Biochemist: The target is a DNA mimic protein DMP19 C-terminal domain-containing protein from Pseudomonadota, possibly just one domain of it. The site is mostly helical, edged by loops, and mixes aromatic, acidic and other polar side chains with glycines.

The target sequence: MKFSDFSENEEPAFDLFNACHEIVFAGSDGNTEYLERIGSEARLVYLLWCFDGEVHNGGFDQLFFNSLGDHYLEILDGLKIIGALKSAELLEKALRWFPESGPSTNREKRWAQLEPYENNEEYESDLDELDTEFYKYEDNLAGLLHNYVRANKGAKVNA

The starting design, a 63-residue minibinder: MLSEEEKEEVEEVLEEAKEELEEEKGSEETIKKKAIFHHFEFFFLDVGDVNEDSFKRFLKLMR

In silico complex, binder last:
Amino acid sequence: MKFSDFSENEEPAFDLFNACHEIVFAGSDGNTEYLERIGSEARLVYLLWCFDGEVHNGGFDQLFFNSLGDHYLEILDGLKIIGALKSAELLEKALRWFPESGPSTNREKRWAQLEPYENNEEYESDLDELDTEFYKYEDNLAGLLHNYVRANKGAKVNA
Amino acid sequence: MLSEEEKEEVEEVLEEAKEELEEEKGSEETIKKKAIFHHFEFFFLDVGDVNEDSFKRFLKLMR
Repeated sequence: MKFSDFSENEEPAFDLFNACHEIVFAGSDGNTEYLERIGSEARLVYLLWCFDGEVHNGGFDQLFFNSLGDHYLEILDGLKIIGALKSAELLEKALRWFPESGPSTNREKRWAQLEPYENNEEYESDLDELDTEFYKYEDNLAGLLHNYVRANKGAKVNA
Repeated sequence: MLSEEEKEEVEEVLEEAKEELEEEKGSEETIKKKAIFHHFEFFFLDVGDVNEDSFKRFLKLMR
């Protein structure tokens, strides 16, 4: 299965995301358990589609709380690769709440980093502001992902 | 947390939005609306965890 199998679709990144999800999904919150089973280009599309959904559903705070937050470095790099520079800027601003080494890639350790921010007005207000800017959708992230799939027709879905 | 009645209402809203979006032509705004519809559908149907503010933003975007 290759990106060319999706490139003429109306929403190629969404259709590719669904195909990838069938490969990598492992249960209630394991959307990252089998990421090594898909190629690097498919992994970029999958993680960025997940990122878009996570922030739309519960903001940057939900991103950090859920398992997708384990992959924030890859997500940030992927946003820059596809030209989603406003989204990358917003994520970088959110990451400033983790000043030393960033959010831990271990979810339980990351929960401990978030604990002091529970009911913290400055944290909540700042992230609400970042979320509001993200909802404006200045980058057209889904559109950038669709074009990325169209531009990489030779990429394989399976690793 | 949604009651069974609230879940049924959400499902009806989703079906109506899907039909309207299938009739829209491809533009940047249409691309945005479809992506947000897909995300909301995923969190409602597959994850089973819908944020109330996310639902309100979804409704506002569709109308």

How do they meet?

Structural biologist: Mainly through the binder's second helix, with help from the following loop and third helix. All the structures and outcomes here are computed predictions, and none is a measurement. Each trial changes the binder and compares it with the reference, the best design so far.

Biochemist: The first trial is p.His39Arg, in the second helix. How does it fare?

Structural biologist: It scores far below the starting design. His39 lies against the target's Trp49, Asp52 and Gly53, hydrogen-bonding to Asp52. Arginine might seem a natural partner for aspartate, but no reliable pose emerges. Its longer side chain probably fits poorly where the compact ring sits.

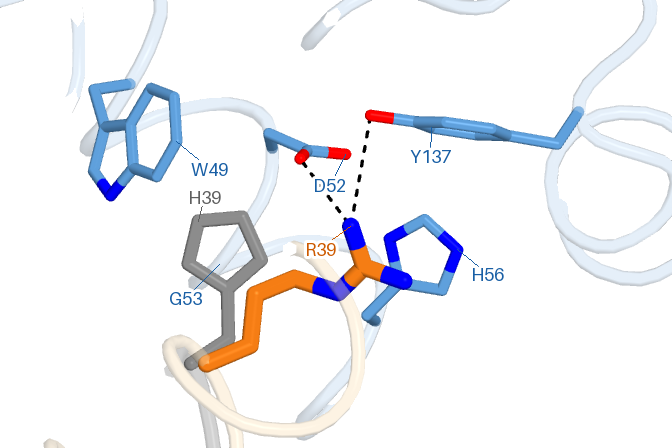
The binder's p.His39Arg near target Trp49, Asp52 and Gly53, with the old side chain gray, the new one orange and target residues blue. The close-ups each come from a single predicted structure, whose polar contacts are dashed; the discussion ignores those that don't recur across predictions.

Biochemist: What about p.Glu28Ile and p.Phe43Asn in that helix, with p.Asn51Pro in the following loop?

Structural biologist: Far below the reference, with no dependable placement. Originally Glu28 grazes the target's Asn140, Phe43 covers its Gly53, Glu54 and Asn57, and Asn51 rests on that same asparagine. Losing the aromatic cover could be costly, but the changes can't be separated.

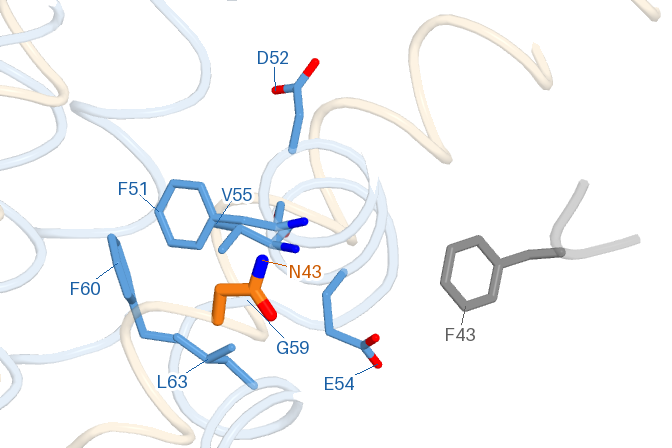
The binder's p.Phe43Asn, laid onto the earlier pose, near target Asp52, Glu54 and Val55.

Biochemist: And p.Ile31Met, p.Lys34Phe and p.Phe43His, all in the second helix?

Structural biologist: This variant also scores far below, and its pose is uncertain. In the reference, Ile31 touches target Ala142, and Lys34 forms a salt bridge with target Glu10. Phenylalanine cannot supply that charge, while histidine puts a smaller, more polar ring at 43. Any of the changes may contribute.

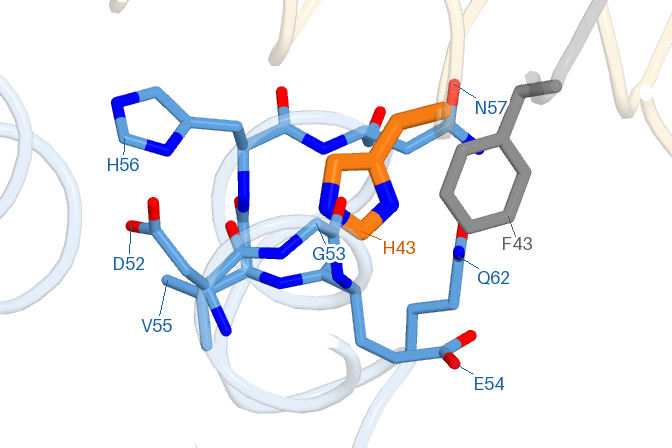
The binder's p.Phe43His, laid onto the earlier pose, near target Gly53, Glu54 and Asn57.

Biochemist: Next come p.Ile31Thr, p.His39Leu and p.Phe43Leu.

Structural biologist: They score far below the reference, without a trustworthy pose. Threonine offers target Ala142 less nonpolar surface, and the leucines replace flat rings, one of which hydrogen-bonds to target Asp52. Hydrophobicity alone may not be enough along this stretch.

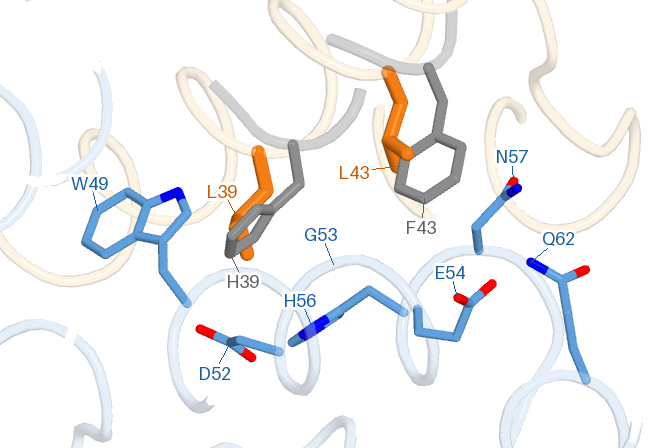
The binder's p.His39Leu and p.Phe43Leu near target Trp49, Asp52, Gly53 and Asn57.

Biochemist: How about p.Glu28Asp, p.Ile31Tyr and p.Ile36Met?

Structural biologist: The design scores about level, so the reference stays. Asp28 hydrogen-bonds through its backbone to target Asn140. Tyr31 leaves target Ala142 for Gly143 and His146 and hydrogen-bonds to Arg150. Met36 keeps isoleucine's contact with target His56 and adds Tyr137. The binder's Gly26 gains a backbone hydrogen bond to target Glu10, but Lys34 loses its salt bridge there. Gains and losses may cancel.

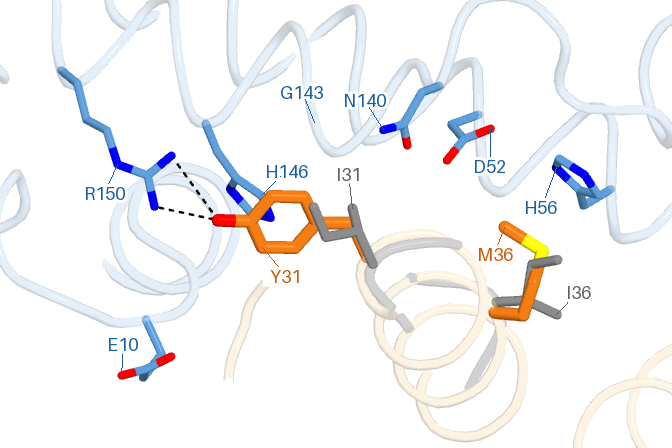
The binder's p.Ile31Tyr and p.Ile36Met near target His56, Gly143, His146 and Arg150.

Biochemist: Then p.Glu28Arg and p.Ile31Ser, with p.Arg57Gln in the third helix?

Structural biologist: That combination falls far below the reference. Arg28 only skims the target's Glu138, Asp139 and Asn140, and Ser31 gives up Ala142 for a glancing contact with Gly143. The binder's Arg57 hydrogen-bonds to the target's His56 backbone and Tyr135, whereas the shorter glutamine merely leans on Tyr135. Those lost bonds plausibly share the blame.

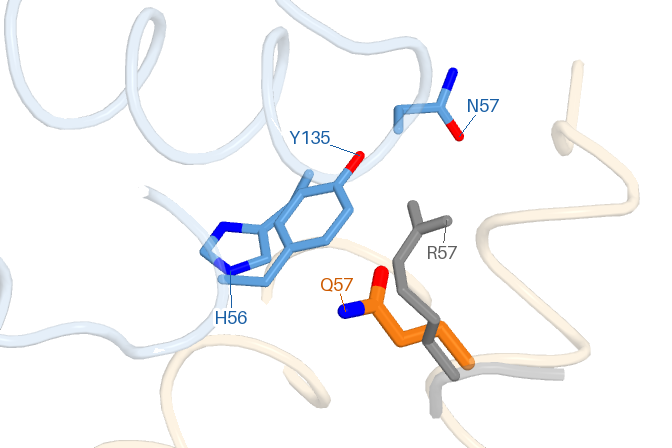
The binder's p.Arg57Gln near target His56, Asn57 and Tyr135.

Biochemist: What happens with p.Glu28Pro, p.Phe43Trp and p.Asn51Thr?

Structural biologist: The result scores far above the starting design and becomes the reference, carrying all three changes forward. Trp43 still covers target Gly53, Glu54 and Asn57, and adds a hydrogen bond to the Gly53 backbone. Glycine leaves room for a broad ring, and tryptophan has an NH donor that phenylalanine lacks. The backbone of binder Asp49 now bonds to target Asn57, and binder Arg57 bonds to that residue's backbone. Pro28 still just grazes target Asn140, and Thr51 loses steady contact. Tryptophan is an attractive explanation, but this trial doesn't isolate it.

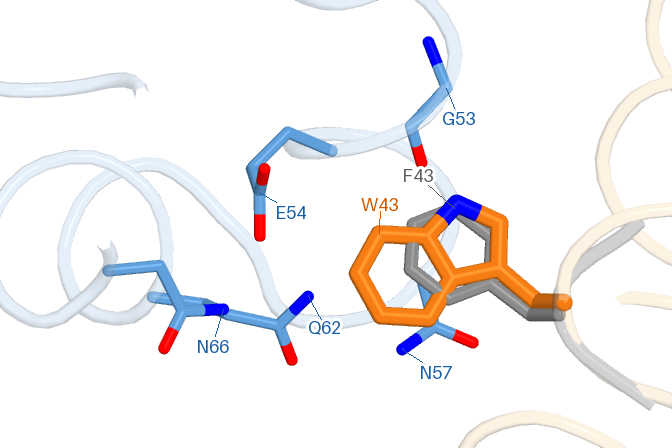
The binder's p.Phe43Trp near target Gly53, Glu54 and Asn57.

Biochemist: From there, what does p.Pro28Leu do alone?

Structural biologist: It scores far below the new reference. Both residues hardly reach target Asn140. Elsewhere, binder Lys32 gains a hydrogen bond to the target's Tyr135 backbone, but His38 stops resting on target Glu11 and Asp49 loses its bond to target Asn57. Proline may help by shaping the start of the second helix.

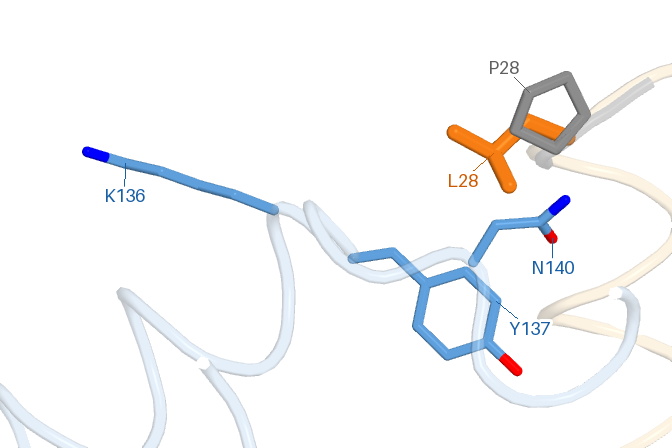
The binder's p.Pro28Leu near target Lys136, Tyr137 and Asn140, with the old binder laid onto the new pose.

Biochemist: And p.Ile36Ala, further along that helix?

Structural biologist: Far below as well. Ile36 sits against target His56, with which alanine keeps no steady contact. Binder Phe42 also loses target Phe17, and Arg57 loses its bond to the target's Asn57 backbone. Nonpolar bulk at 36 seems to help seat the helix.

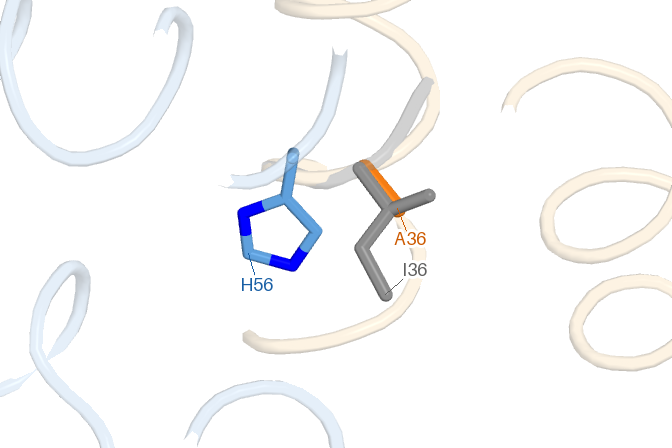
The binder's p.Ile36Ala beside target His56.

Biochemist: The next trial combines p.Phe42Leu with two loop changes, p.Glu24Gln and p.Asp49Lys.

Structural biologist: It comes out far below the reference. Phe42 spans target Phe17 and His21, while leucine reaches only Phe17. Position 24 still brushes target Glu10, and 49 keeps its backbone bond to target Asn57. Binder Thr51 and Ser54 gain hydrogen bonds to that asparagine as Arg57 loses one. Reduced aromatic packing is a candidate cause, though the charge changes could matter too.

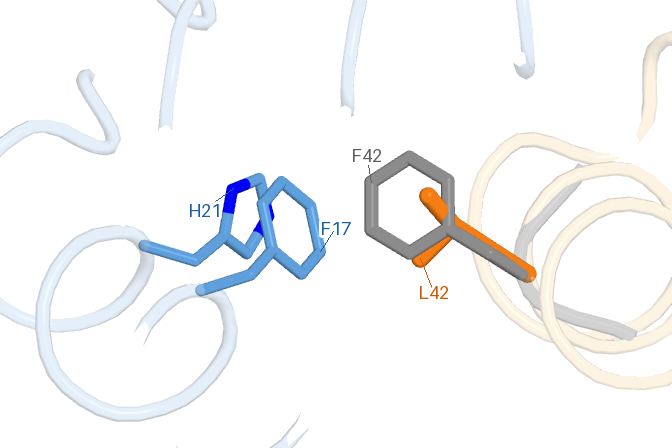
The binder's p.Phe42Leu beside target Phe17 and His21.

Biochemist: What of p.Lys25Ser in the loop before the second helix, p.Lys32Tyr within it, and p.Leu61Val in the third?

Structural biologist: Together they score far below the reference, and the binder adopts a different pose. Lys32 lies along target Tyr137, but Tyr32 ends up against target Phe17 and His21, hydrogen-bonding to Asn18. Ser25 loses a faint contact with target Glu10, and Val61 loses leucine's packing on target Tyr135. The new contacts apparently don't make up for the old arrangement.

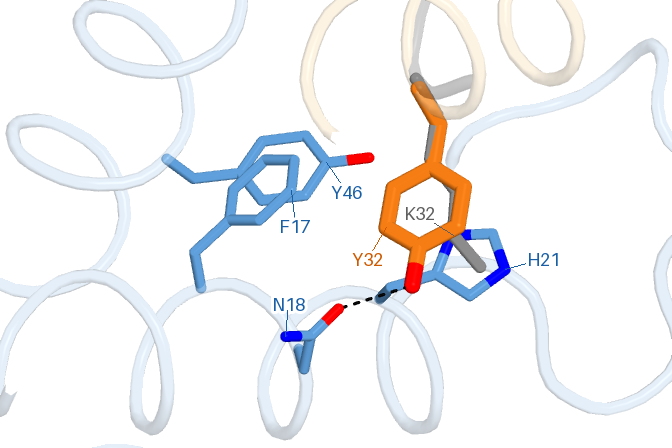
The binder's p.Lys32Tyr near target Phe17, Asn18 and His21, with the old binder laid onto the new pose.

Biochemist: And p.Val10Ala, in the first helix?

Structural biologist: That scores above the reference and is carried forward. Neither residue has steady contact with the target. Binder Thr51 now nestles against target Asn57, with hydrogen bonds involving both backbones, while Arg57 loses its bond there. Alanine favors helices more than valine does, so an indirect effect is plausible, but the contacts don't establish the cause.

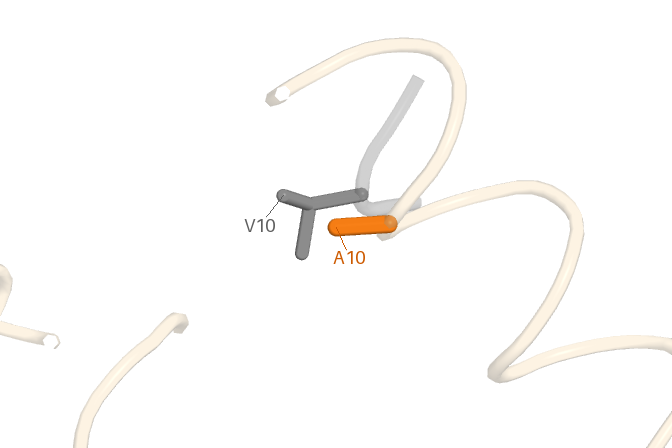
The binder's p.Val10Ala, with no target residue close enough to draw.

Biochemist: How does p.Lys32Tyr do by itself?

Structural biologist: It scores far below the updated reference, with no convincing pose. Lys32 hydrogen-bonds to the target's Tyr135 backbone and lies along Tyr137. A flexible chain with an amine tip can do both, which a rigid ring probably cannot. This change may also explain the earlier trial that included it.

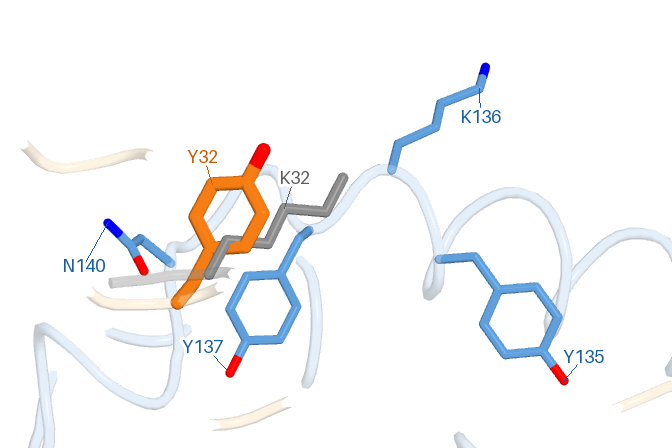
The binder's p.Lys32Tyr, laid onto the earlier pose, near target Tyr135 and Tyr137.

Biochemist: What about p.Lys34His?

Structural biologist: Below the reference. Histidine keeps lysine's contact with target Glu11 but loses the salt bridge to Glu10. Being shorter and mostly neutral, it is presumably a poorer match for this acidic loop.

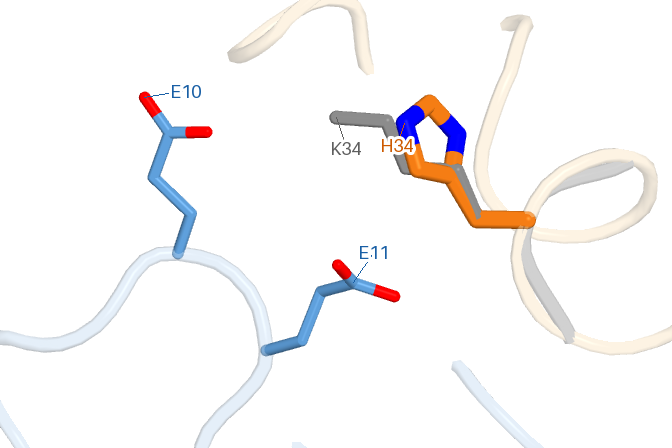
The binder's p.Lys34His beside target Glu10 and Glu11.

Biochemist: And p.Asp49Ser, in the loop after the second helix?

Structural biologist: It scores about the same and isn't kept. Both residues hydrogen-bond to target Asn57 through their own backbone, which probably explains why the side chain can be swapped.

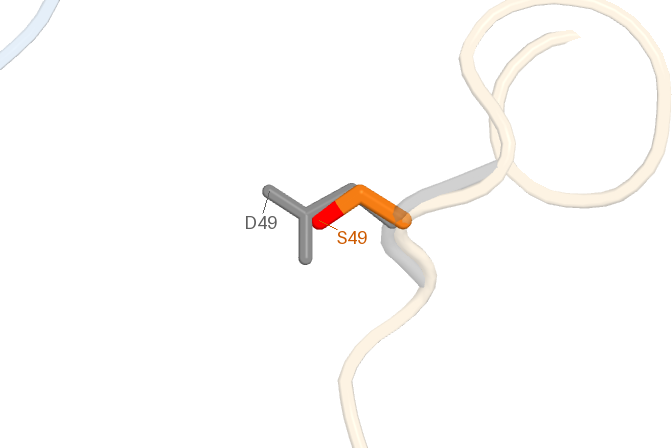
The binder's p.Asp49Ser, with no target residue close enough to draw.

Biochemist: Back in the first helix, what does p.Leu14Ile do?

Structural biologist: The outcome is essentially unchanged, and Leu14 stays. Neither residue makes steady contact with the target, and their similar size and hydrophobicity likely preserve the fold.

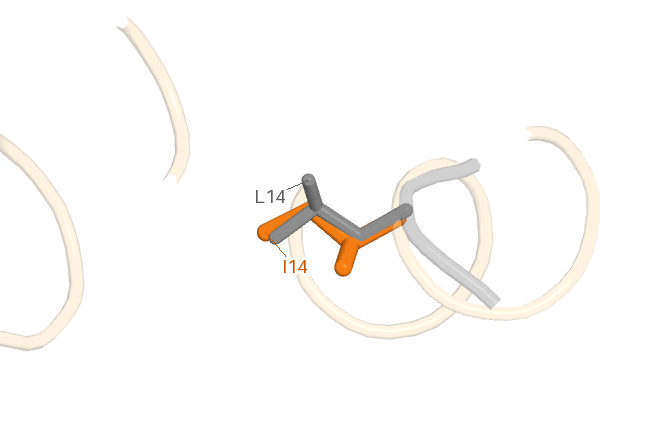
The binder's p.Leu14Ile, with no target residue near enough to show.

Biochemist: Then p.Glu24Asn, in the loop before the second helix?

Structural biologist: It scores far below the reference and cannot be placed reliably. Glu24 only brushes target Glu10, so the contacts don't explain this. The earlier variant with Gln24 also lacks this charge, which might matter within the binder itself.

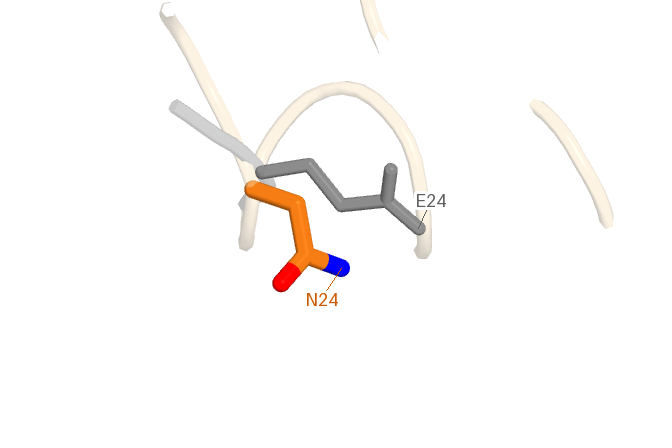
The binder's p.Glu24Asn, laid onto the earlier pose, with no target residue close enough to draw.

Biochemist: What about two loop changes, p.Ser3Asn and p.Gly26Glu, together with p.Lys32Tyr?

Structural biologist: Far below the reference, again without a reliable pose. Ser3 and Gly26 have no steady target contacts to lose. Replacing Lys32, the partner of target Tyr135 and Tyr137, has this effect alone, so little can be inferred about the other two.

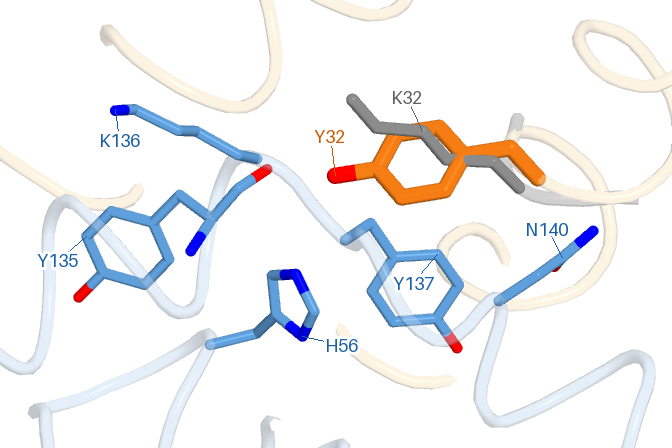
The binder's p.Lys32Tyr, laid onto the earlier pose, near target His56, Tyr135 and Tyr137.

Biochemist: And p.Ile31Ser, p.Ala35Val and p.Arg57Ile?

Structural biologist: These score far below the reference, leaving the pose unresolved. Serine removes the bulk that meets target Ala142. Ala35 lightly touches the target's Trp49, Asp52, Tyr137 and Ala142, so valine may crowd them. Isoleucine cannot make Arg57's side-chain hydrogen bonds, which reach the target's His56 backbone and Tyr135. Their separate effects are unknown.

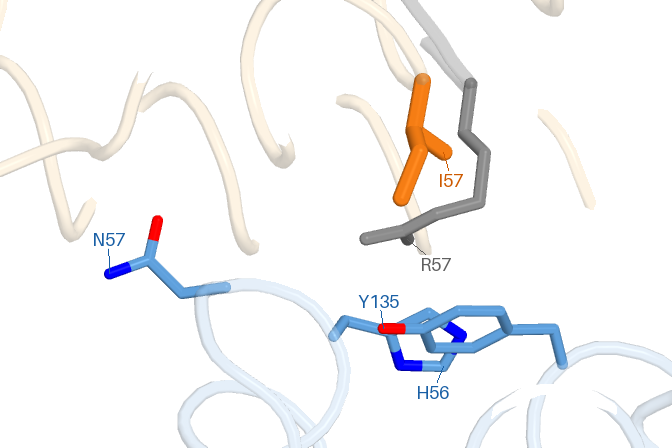
The binder's p.Arg57Ile near target His56, Asn57 and Tyr135.

Biochemist: Which design is best overall?

Structural biologist: The one carrying p.Val10Ala, p.Glu28Pro, p.Phe43Trp and p.Asn51Thr. It scores far above the start and has a confidently predicted interface, though whether it really binds is unknown.

Its sequence: MLSEEEKEEAEEVLEEAKEELEEEKGSPETIKKKAIFHHFEFWFLDVGDVTEDSFKRFLKLMR

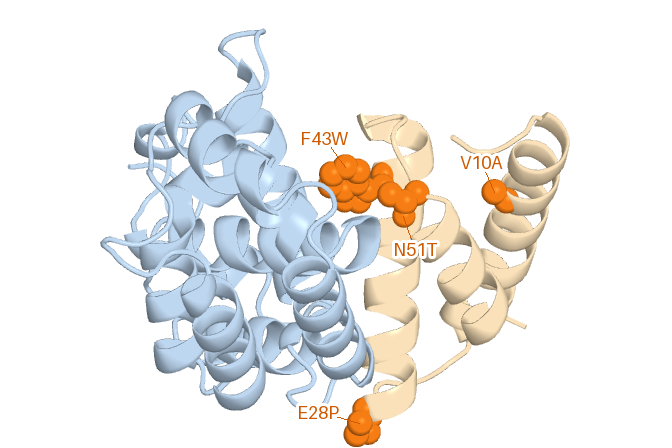
The whole final complex, with the target pale blue, the binder pale orange and side chains that differ from the start as orange spheres.

Biochemist: So what does this target want from a binder?

Structural biologist: The predictions favor a helix presenting rings to the middle of the site: His38 against the target's Glu11, Phe14 and Trp49, His39 at its Asp52, Phe42 across its Phe17 and His21, and Trp43 over its Gly53. Nonpolar bulk at binder positions 31 and 36 meets target Ala142 and His56. Long, basic side chains hold the edges, with Lys34 at target Glu10, and Lys32 and Arg57 around target Tyr135. The binder's loop at 49 and 51 engages target Asn57, largely through backbone bonds.

Single changes argue against arginine at 39, alanine at 36, tyrosine at 32 and histidine at 34. The cases against shrinking 31, 42, 43 or 57 rest on combined changes, and His38 is never varied. Beyond the main contacts, the predictions favor keeping Ala10, Glu24 and Pro28, perhaps because they help hold the binding helix in position.